Reshaping a nanobody against a bacterial DUF533 protein

The surface covered by this nanobody belongs to a bacterial DUF533 domain-containing protein. It is largely helical, with a few loop residues, and mixes nonpolar side chains with polar and charged ones. All structures and binding outcomes here come from computation, and none has been measured.

Target sequence: MLSSDAVKLKAMIDKAIADHRITTTEYEKILAIADADMKIDPQEKKLLAQLQELMTSGAVKRVPG

Starting nanobody: DVQLVESGGGLVQAGGSLGLSCAASGTISSDATVGWYRQAPGKQREMVATSVGDGTTNYADSAKGRFTISRDNAKNTVYLQMNSLKPEDTAVYYCNYIGWESPLILHLYWGQGTQVTVSS

Numbering runs sequentially along each chain, without an antibody scheme. Residues belong to the nanobody unless marked as the target's. Each design makes two replacements in the reference, meaning the best design so far, which is initially the starting nanobody.

What does I98V+L104F, both in the CDR3 loop, do?

Result: Predicted binding is greatly reduced. In the reference, I98 rests against target I17 and L54, and L104 against target L2, Q43 and L47. Valine shortens one nonpolar side chain and phenylalanine enlarges the other, but the variant cannot be placed reliably, so neither can be singled out.

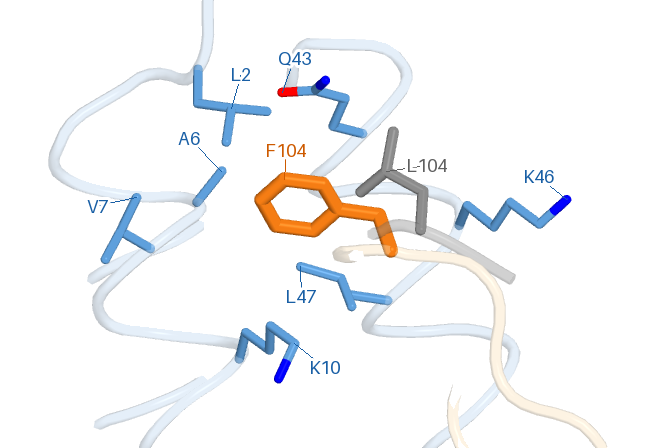
L104F near target L2, Q43 and L47, with the old side chain gray, the new one orange and target residues blue. Only one of the repeated predictions is pictured each time, with dashes for its possible hydrogen bonds; a bond that most other predictions lack is treated as absent in the text.

How does W100A+P103S fare in CDR3?

Result: Computed binding goes down sharply, and no dependable complex emerges. W100 covers target K10, I13 and L47 and hydrogen-bonds to target D14, while P103 meets target L2. Alanine offers neither tryptophan's broad ring nor its side-chain NH, a plausible loss.

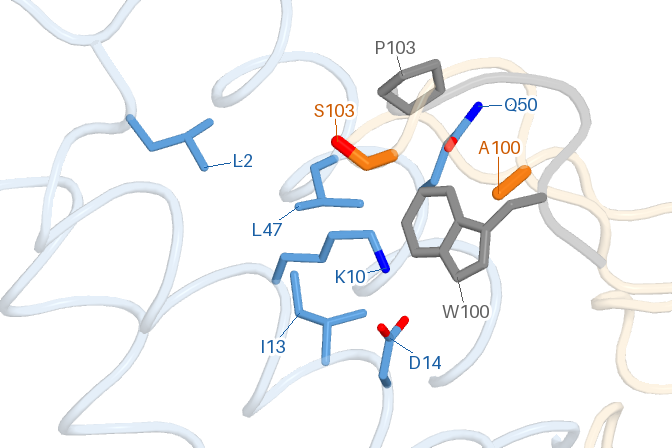
W100A+P103S beside target L2, K10, I13 and D14.

What follows from L104W+L106I in CDR3?

Result: The pair is expected to reduce affinity. W104 gains target A6 and E44 and a hydrogen bond to target Q43, but leaves target L2. L106 originally spans target I17, Q50 and L54, whereas I106 meets target L47 and Q50. Branching closer to the backbone may keep isoleucine from reaching the old nonpolar partners.

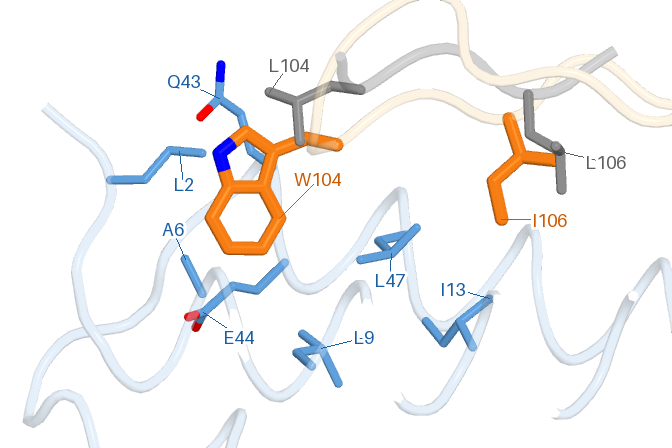
L104W+L106I among target L2, A6, Q43, E44 and L47.

What about T50P+L106P, in CDR2 and CDR3?

Result: These prolines are predicted to destabilize the complex severely, leaving its arrangement uncertain. T50 has no lasting target contact, but the L106 backbone hydrogen-bonds to target Q50. Proline lacks a backbone NH and restricts the chain, so it could distort either site.

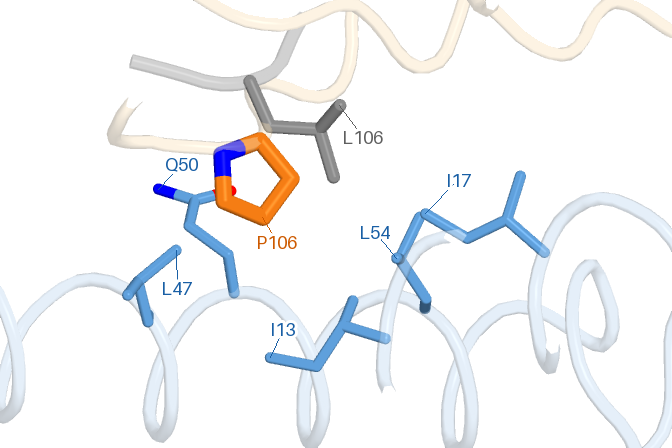
L106P with target I17, Q50 and L54.

How does CDR3 respond to I105F+L106V?

Result: Predicted binding falls steeply. In the reference, I105 only grazes target K46 and Q50. Phenylalanine adds bulk there, while valine shortens the well-engaged L106, though without a trustworthy placement the cause stays open.

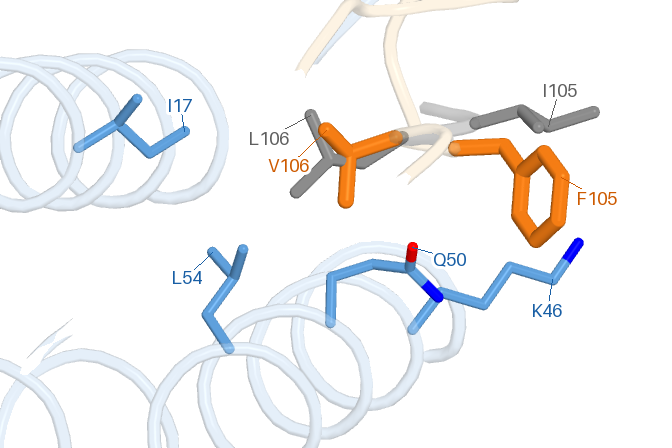
I105F+L106V near target I17, K46, Q50 and L54.

What happens with P103N+L104G in CDR3?

Result: A large drop in affinity is expected. N103 loses target L2, and G104 merely brushes target L47 and Q50. Removing leucine's side chain probably leaves nonpolar surface uncovered and loosens the loop. Framework R45 gains a hydrogen bond to the target S57 backbone, while N58 loses its bond to the target A18 backbone.

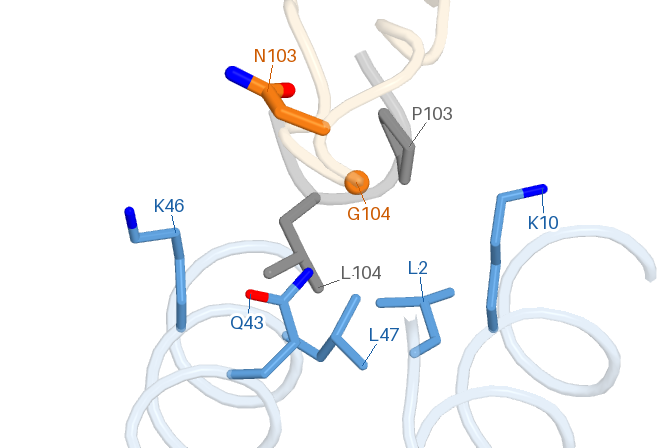
P103N+L104G beside target L2, Q43 and L47.

Where does W100F+L106D, again in CDR3, lead?

Result: Computed binding goes down heavily, with no clear binding arrangement. Phenylalanine cannot donate tryptophan's hydrogen bond to target D14. Aspartate would put a charge beside target I17 and L54, where shedding its water is likely costly.

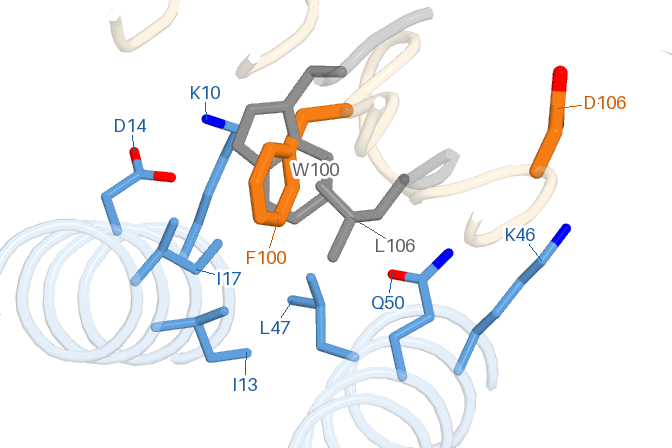
W100F+L106D with target K10, D14, I17 and Q50.

What is the effect of N58L+L108Y, in CDR2 and CDR3?

Result: The combination is predicted to destabilize the complex strongly. L58 gives up the hydrogen bond to the target A18 backbone and leans on target D19, an awkward neighbor for a nonpolar group. Y108 keeps leucine's contact with target L54 and adds target E53, and framework Y37 gains a hydrogen bond to target H20. These contacts do not account for so large a fall.

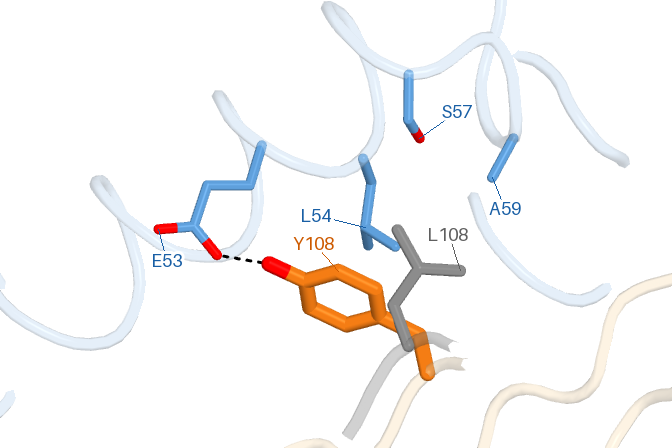
L108Y alongside target E53, L54 and S57.

How does N58E+P103T compare, in CDR2 and CDR3?

Result: Predicted binding is essentially unchanged, and the reference stays. E58 trades the bond to target A18 for a hydrogen bond to target H20 and a salt bridge with target R21. T103 still meets target L2, and its backbone bonds to target K10, while W100 loses target I13. The new polar pairs may do little more than replace bonds to water.

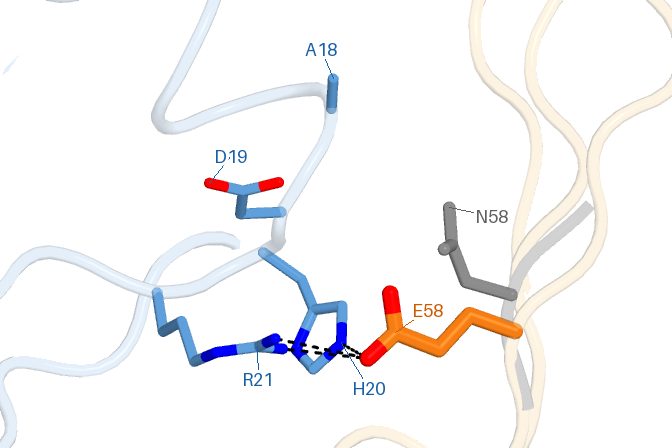
N58E near target A18, H20 and R21.

What does L104F+L108Q bring to CDR3?

Result: It is expected to reduce affinity greatly. F104 keeps leucine's partners and adds target A6, while Q108 stays against target L54 and hydrogen-bonds to target S57. N58 loses its bond to target A18. The contacts give no clear explanation, though a polar amide may suit target L54 less well than leucine does.

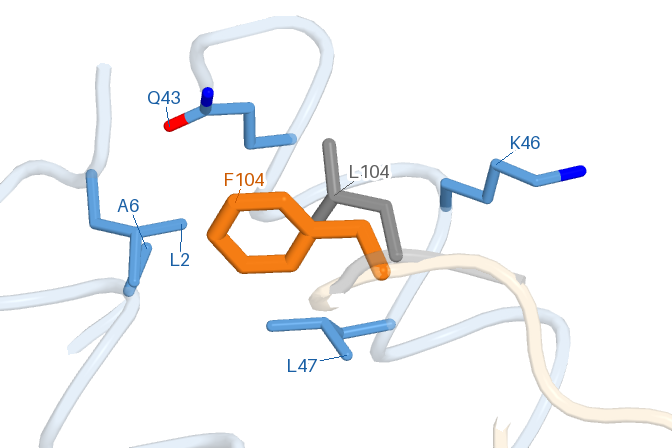
L104F among target L2, A6, Q43 and L47.

What comes of T50S+L106V, in CDR2 and CDR3?

Result: Computed binding goes down. S50 and Y37 both form new hydrogen bonds to target H20. However, V106 retains only its backbone bond to target Q50, and L104 loses its own bond to that residue. Valine seems too short to cover target I17 and L54.

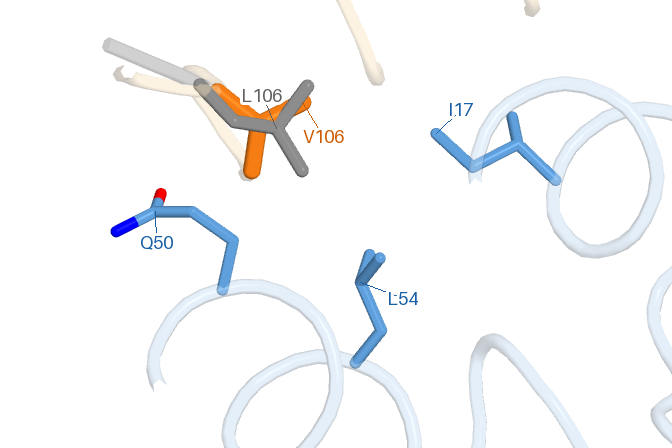
L106V facing target I17, Q50 and L54.

How does I98H+L106I in CDR3 turn out?

Result: Predicted binding is much reduced, and the nanobody's position is unresolved. I98 and L106 both lie against target I17 and L54 in the reference. A polar ring and a differently branched side chain may together spoil this shared hydrophobic fit.

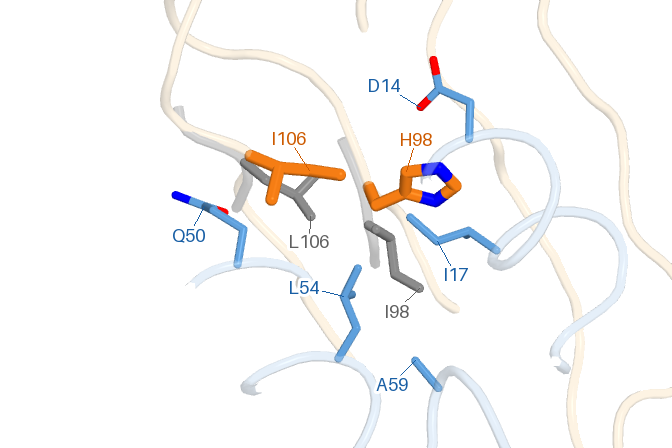
I98H+L106I around target I17, Q50 and L54.

What does T50S+N58G do in CDR2?

Result: The pair is expected to enhance affinity, and this design becomes the reference. S50 and Y37 again hydrogen-bond to target H20. G58 makes no lasting contact, so the bond to target A18 appears dispensable, and W100 loses target I13. Smaller side chains may let target H20 settle closer. T50S also appears in the weaker-scoring T50S+L106V, which casts suspicion on valine there without isolating either replacement here.

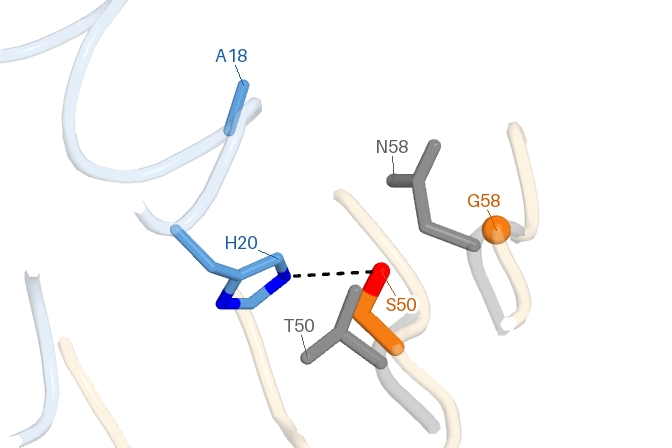
T50S+N58G beside target A18 and H20.

What changes with S50Q+W100F, in CDR2 and CDR3?

Result: Predicted binding is reduced. The nanobody's new glutamine bonds to the target I17 backbone, and both hydrogen bonds to target H20 disappear. F100 meets target K10 and I13 but loses target L47 and the bond to target D14. L104 also loses its backbone bond to target Q50, so the cost may be spread over several sites.

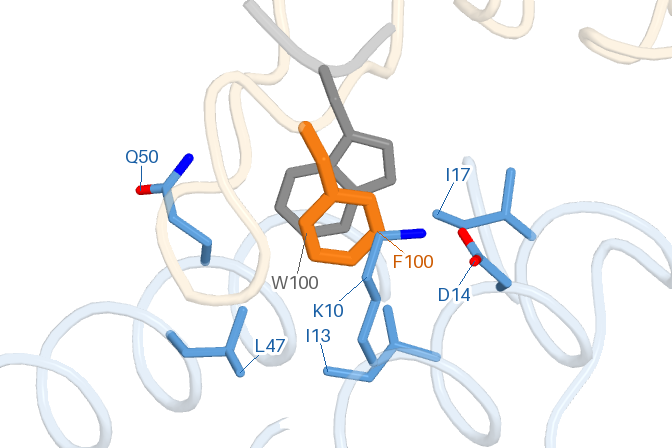
W100F with target K10, I13, D14 and L47.

What is the outcome of N96V+P103Q in CDR3?

Result: Computed binding goes up, and both replacements join T50S+N58G in the reference. N96 only skims target A59, and V96 has no consistent target contact. Q103 meets target L2 as proline does, while W100 regains target I13 and L104 leaves target K46. Such small shifts hardly explain the gain, which might come from how the loop is supported.

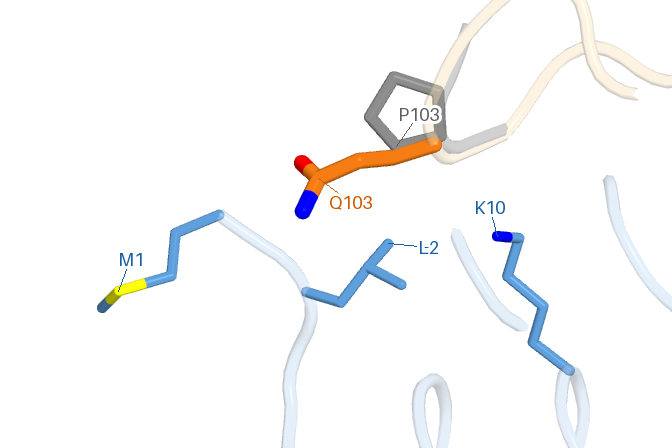
P103Q near target M1, L2 and K10.

How does W100K+L106D play out in CDR3?

Result: It is predicted to destabilize the complex severely, and no reliable placement is found. Lysine could in principle pair with target D14, but it lacks the flat ring that covers target I13 and L47. Aspartate again brings charge toward target I17 and L54.

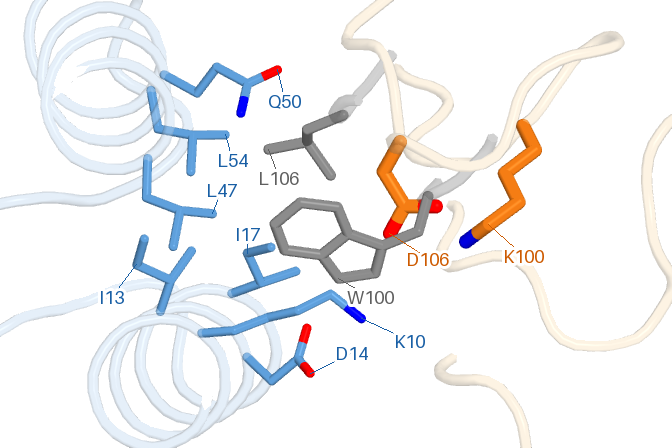
W100K+L106D laid onto the reference's pose, with target D14, I17, L47 and L54.

What results from L104K+L106F in CDR3?

Result: Expected affinity drops markedly, and the binding geometry is uncertain. Lysine would bring charge to leucine's place beside target L2 and L47, while phenylalanine may crowd the space near target I17 and L54. Either could be responsible.

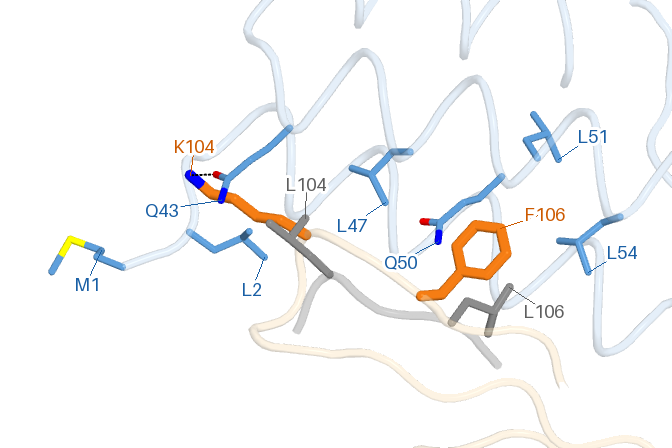
L104K+L106F among target L2, L47, Q50 and L54.

The best design overall carries T50S+N58G+N96V+P103Q. Its predicted binding is greatly improved over the start, although the modelled interface is only moderately certain.

Final nanobody: DVQLVESGGGLVQAGGSLGLSCAASGTISSDATVGWYRQAPGKQREMVASSVGDGTTGYADSAKGRFTISRDNAKNTVYLQMNSLKPEDTAVYYCVYIGWESQLILHLYWGQGTQVTVSS

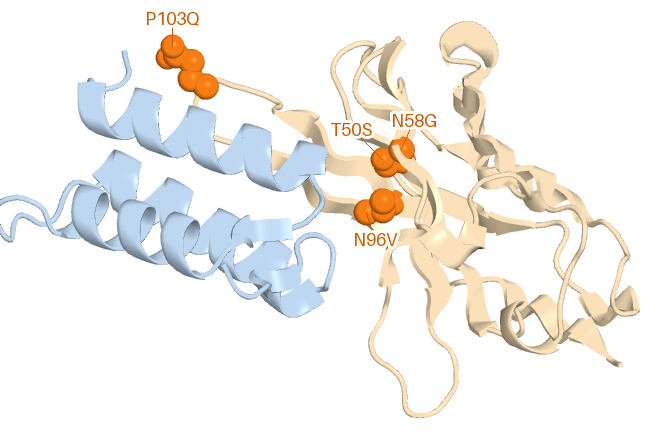
The whole final complex, with the target pale blue, the nanobody pale orange and the side chains of T50S+N58G+N96V+P103Q as orange spheres.

The predictions favor a hydrophobic CDR3 fitted closely to the target's helices. I98 and L106 share target I17 and L54, L104 covers target L2 and L47, and L108 adds to the cover of target L54. The backbones of L104 and L106 hydrogen-bond to target Q50. Tryptophan suits position 100 by combining a broad ring with a donor for target D14. Every design altering one of these five positions fares worse, though always with two replacements at once. Around them, T33 meets target I17, framework M47 meets target H20, and framework Y37, R45 and W110 engage target S57 and A59.

There is more freedom at the margins, where the predictions favor small residues at 50 and 58, and valine at 96 together with glutamine at 103. The S50 bond to target H20 is not a steady feature of the final model, so it is no firm requirement. The computed outcomes argue against charge, proline, or a change of size or branching at the central leucines, and against assuming that added contacts mean tighter binding.